Student: What is the target, and where does the binder sit?

Tutor: It is a putative host cell surface-exposed lipoprotein with an Ltp-like helix-turn-helix region, possibly just one domain of it. Our 86-residue minibinder lays two helices against a tyrosine-rich patch of helices and loops. All structures and binding changes here are computed from predicted interfaces, not measured.

Student: The target sequence is: MQPGSTVSQRNAVRSAEQYLDYSAFSRQGLIEQLEYEGFSTADATFAVDTITVDWNAQAAKAAKAYLDYSAFSRSGLIEQLEYEGYTPAQAAYGAAAAGL

The starting binder, our first incumbent, is: SNNMTRAELEALKEETKSAIVNAEEQLPKLKKTKAELKAAIAEAAGEDVMVLASKLMIVKRTIRFQDYMYPRYKALLVETKEALAQ

Binder V59, in helix 2, rests against target Y69. Is binding impaired by V59W?

Tutor: Yes, severely, in the prediction. No reliable pose emerges. Tryptophan is probably too bulky for the space valine fills.

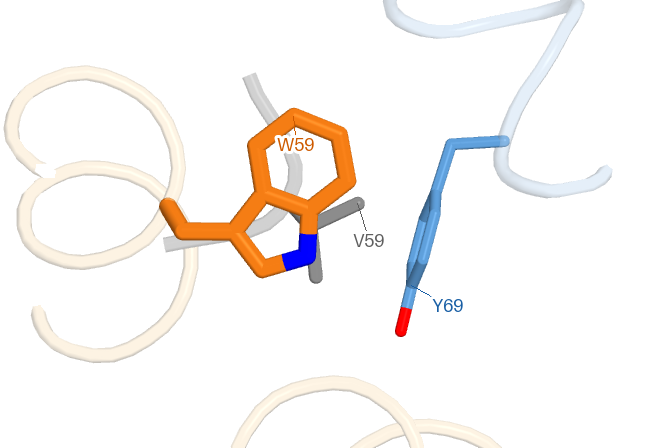
V59W beside target Y69, with the old side chain gray, the new one orange and target residues blue. Dashes in these pictures mark polar contacts in a single prediction; the description keeps to bonds found in a majority of the models.

Student: Binder R61 hydrogen-bonds to the target's A24 backbone, touches its Y66 and forms a salt bridge with its E84. What is expected of R61P?

Tutor: Binding is likely far weaker than the incumbent's, with no dependable placement. Proline cannot make those bonds and may distort helix 2.

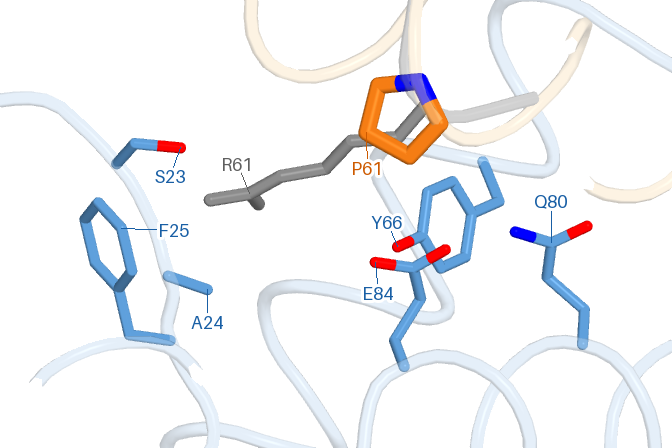
R61P with target A24, Y66 and E84.

Student: Binder F65 lies against target E79, Q80 and Y83. Does F65K favour binding or disfavour it?

Tutor: It strongly disfavours predicted binding, leaving the pose uncertain. Despite the nearby acid, this spot seems to need a broad ring more than a positive charge.

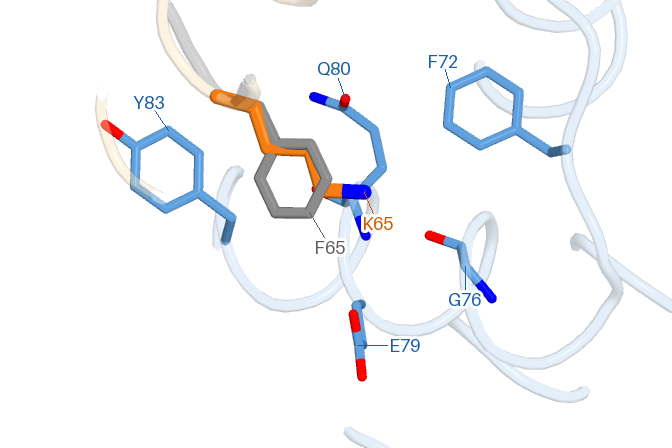
F65K, overlaid on the earlier pose, with target E79, Q80 and Y83.

Student: Binder Y68 also touches target Y83. How does Y68S affect recognition?

Tutor: Predicted recognition looks essentially the same, so the incumbent stays. Serine hardly reaches Y83, while binder V51 and S54 gain packing against target Y22. The ring at 68 appears dispensable.

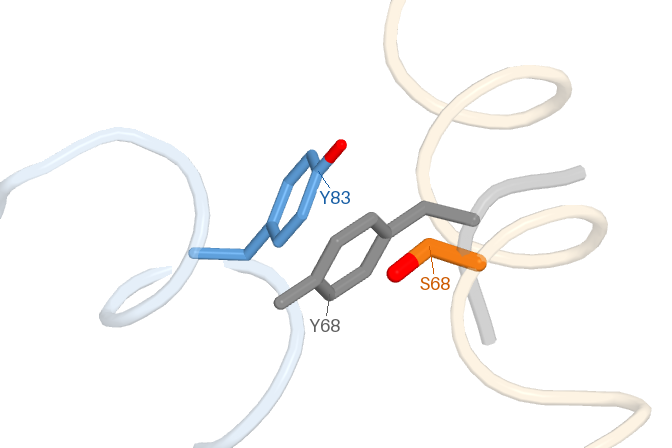
Y68S beside target Y83.

Student: Back to binder R61, which meets target A24, Y66 and E84. Is binding impaired by R61Q?

Tutor: Not at all; predicted binding is greatly enhanced, and this candidate becomes the incumbent. Glutamine still packs against target Y66 and E84, hydrogen-bonds to Y66, and bonds through its backbone to target Q80. Binder Q26 gains a hydrogen bond to target S70, while binder V51 and M57 settle against target Y22 and S23, respectively. A shorter, neutral side chain may let the binder seat better, outweighing the lost salt bridge.

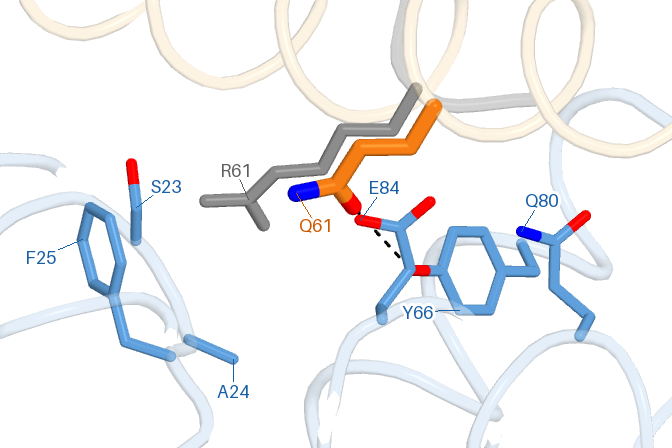
R61Q with target A24, Y66, Q80 and E84.

Student: Binder E47 grazes target Y22, M57 touches target S23 and F25, and F65 covers target E79, Q80 and Y83. What is expected of E47D, M57Q and F65Y together?

Tutor: Binding is likely comparable to the incumbent's, so none is kept. New hydrogen bonds join D47 to target Y22, Q57 to the target's A24 backbone, and Y65 to target E79, with the ring's packing retained. Those bonds may only repay the cost of shedding water.

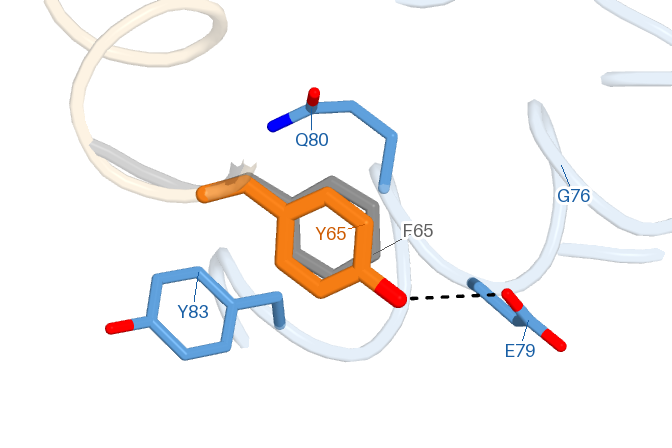
F65Y with target E79, Q80 and Y83.

Student: Binder T33, in helix 1, leans on target Y69. Does T33W favour binding or disfavour it?

Tutor: Disfavours it, by the prediction. Tryptophan still touches Y69, but binder Q26 loses its bond to target S70. The extra bulk may nudge helix 1 away.

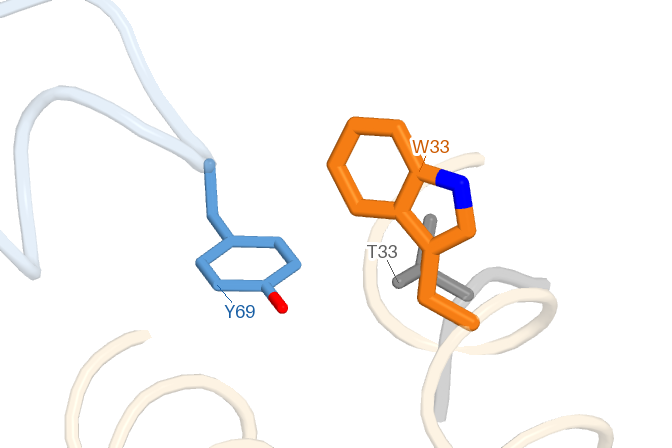
T33W beside target Y69.

Student: Binder Q26 hydrogen-bonds to target S70. I wonder what Q26G does to recognition.

Tutor: Modelled recognition is about the same, and the incumbent stays. Glycine makes no lasting contact, suggesting that this bond contributes little by itself.

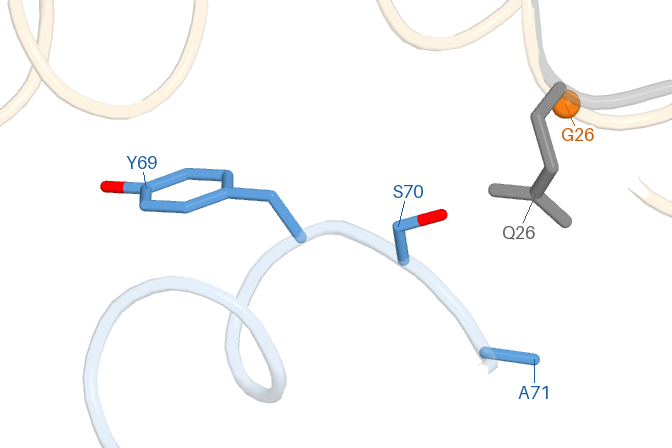
Q26G with target Y69, S70 and A71.

Student: Binder Q66, in helix 2, has no consistent target contact. Is binding impaired by Q66F?

Tutor: No, predicted binding is enhanced, and Q66F joins R61Q in the incumbent. The new ring meets target F72. Binder N22 and Q26 now bond to the target's A71 backbone, while the bonds from Q26 to target S70 and Q61 to target Q80 disappear. Covering a hydrophobic loop residue plausibly explains the gain.

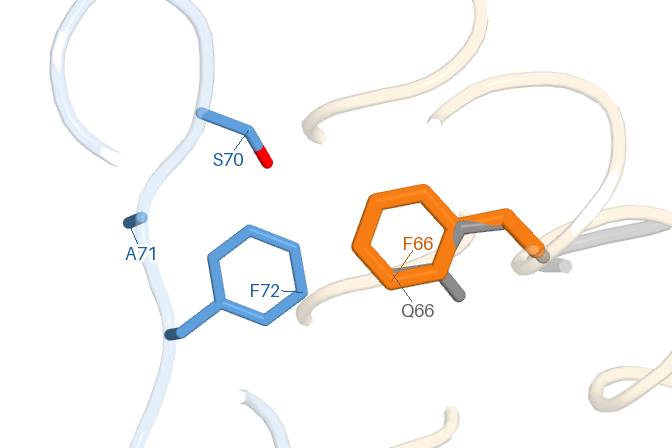
Q66F with target S70, A71 and F72.

Student: Binder I58 nestles among target A65, Y66 and Y69. What is the expected outcome of I58T?

Tutor: Likely comparable binding, so isoleucine stays. Threonine touches the same residues, perhaps because it shares isoleucine's branching near the backbone.

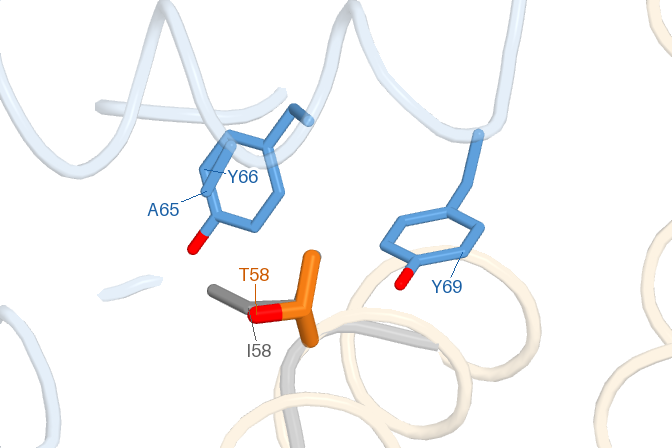
I58T with target A65, Y66 and Y69.

Student: Binder E15, in helix 1, hydrogen-bonds to target S75. Does E15D favour binding or disfavour it?

Tutor: Neither, the prediction suggests, and the incumbent stands. The shorter aspartate loses that contact, which seems to matter little here.

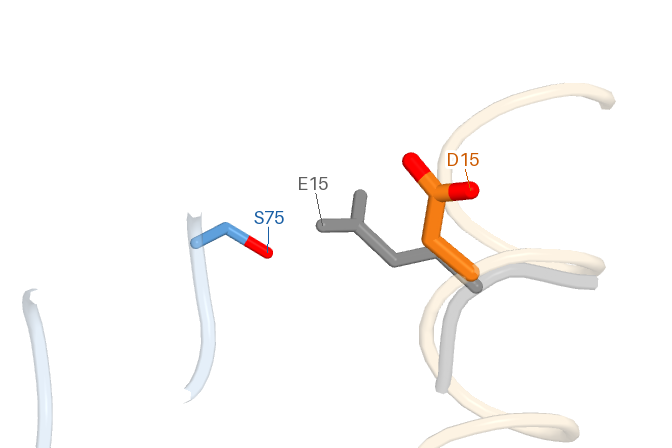
E15D beside target S75.

Student: Binder Q26 now touches target A71 and bonds to its backbone. How does Q26S affect recognition?

Tutor: Computed recognition looks unchanged, so glutamine stays. Serine only brushes target S70, binder E47 loses a bond to target Y22, and binder K55 leaves target Y69. The contacts don't explain why these losses cost so little.

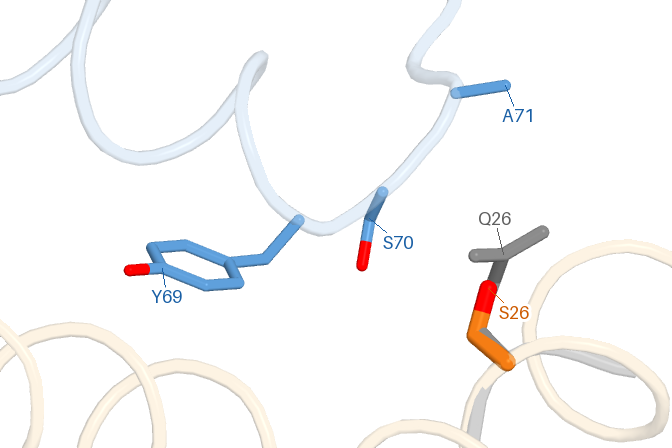
Q26S with target Y69, S70 and A71.

Student: Binder V51 touches target Y22, and M57 meets target S23 and F25. Binder R64 lies on target Y83 and pairs with target E84. Is binding impaired by V51L, M57Q and R64W together?

Tutor: Yes, predicted binding falls sharply, with no trustworthy pose. Losing the salt bridge or adding bulk could be responsible. M57Q was tolerated in another combination, but no edit is isolated here.

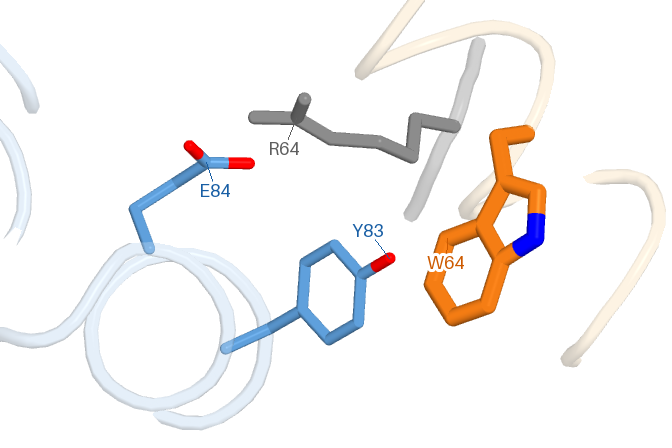
R64W with target Y83 and E84.

Student: Binder N22 bonds to the target's A71 backbone, K55 touches target Y69, and I58 contacts target A65, Y66 and Y69. What is expected of N22I, K55Y and I58M together?

Tutor: Binding is likely far poorer than the incumbent's, and the pose is unresolved. Crowding around Y69 or the missing hydrogen bond might explain it, but the blame cannot be divided.

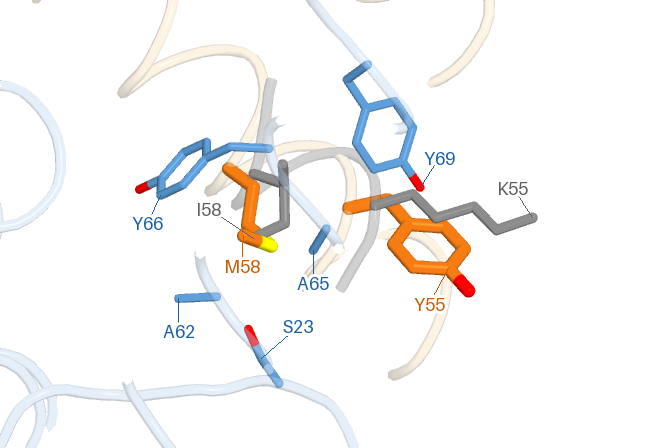
I58M and K55Y with target A65, Y66 and Y69.

Student: Binder L30, in helix 1, sits against target Y69 and S70. Does L30F favour binding or disfavour it?

Tutor: It heavily disfavours modelled binding, and no convincing pose remains. A larger, rigid ring probably cannot fit where leucine does.

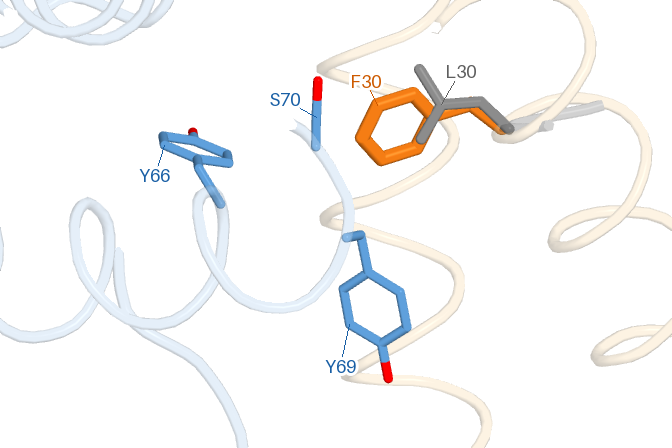
L30F, overlaid on the earlier pose, with target Y66, Y69 and S70.

Student: Binder Q26 meets target A71, L30 meets target Y69 and S70, and I58 meets target A65, Y66 and Y69. Could you explain the effect of Q26M, L30I and I58N together on recognition?

Tutor: Predicted recognition suffers badly, without a settled pose. Altered branching at 30 or a polar amide at 58 could spoil the packing around Y69, though no single edit can be blamed.

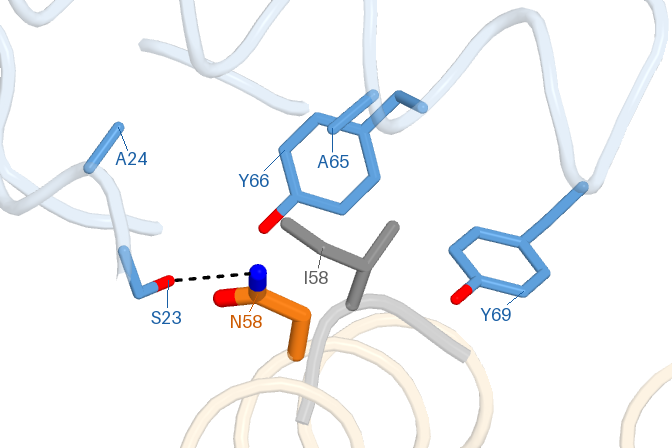
I58N with target A65, Y66 and Y69.

Student: In helix 1, binder E15 bonds to target S75, A19 has no stable contact, and Q26 holds target A71. Is binding impaired by E15D, A19N and Q26G together?

Tutor: No, predicted binding is enhanced, and this candidate becomes the incumbent. N19 hydrogen-bonds to target S73 and S75, D15 bonds to S75 too, and G26 skims target S70. Binder N22 trades its bond to target A71 for packing, Q61 bonds to target E84, and F66 reaches target S70. Asparagine's amide plausibly suits the serine hydroxyls, and the other two edits were each neutral alone. Still, A19N never appears alone, so the credit belongs to the combination.

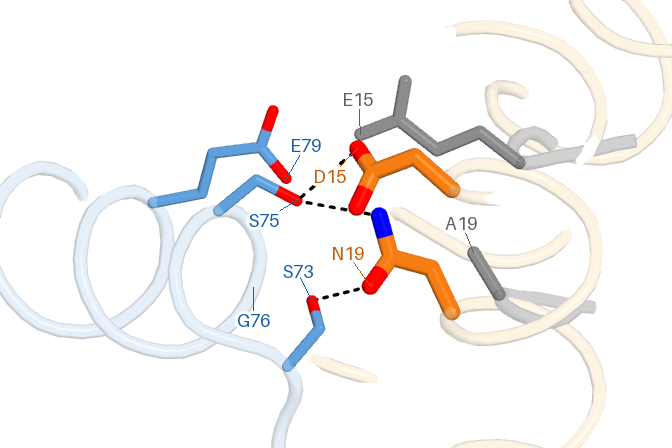
A19N and E15D with target S73 and S75.

Student: Which design is best overall?

Tutor: That candidate, carrying E15D, A19N, Q26G, R61Q and Q66F, is predicted to bind far better than the start, with a confidently modelled interface. Its sequence is: SNNMTRAELEALKEDTKSNIVNAEEGLPKLKKTKAELKAAIAEAAGEDVMVLASKLMIVKQTIRFFDYMYPRYKALLVETKEALAQ

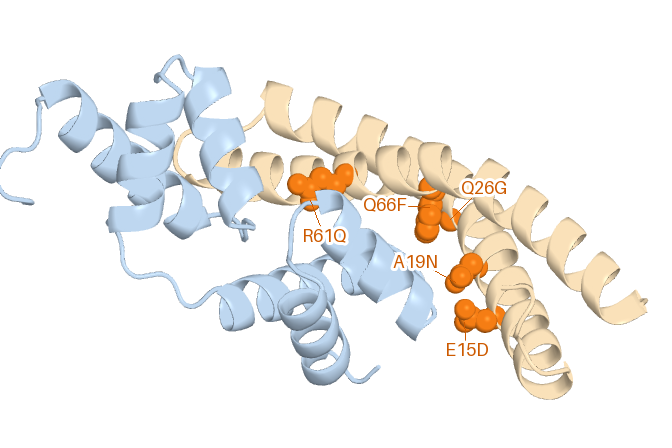
The final complex, with the target pale blue, the binder pale orange and side chains differing from the start as orange spheres.

Student: What does this target want from a binder?

Tutor: The predictions favour modestly sized side chains around target Y69: binder L30, T33, I58 and V59, with threonine also acceptable at 58. They favour glutamine at binder 61 against target Y66 and E84, an aromatic ring at 65 against target E79, Q80 and Y83, and phenylalanine at 66 against target F72. Short polar residues at binder 15 and 19, facing target S73 and S75, do well in combination with G26. Keeping binder R64 paired with target E84 looks prudent, while binder positions 26 and 68 tolerate small residues.

They disfavour large rings at binder 30, 33 and 59, proline at 61 and lysine at 65. Extra hydrogen bonds alone do not guarantee better predicted binding.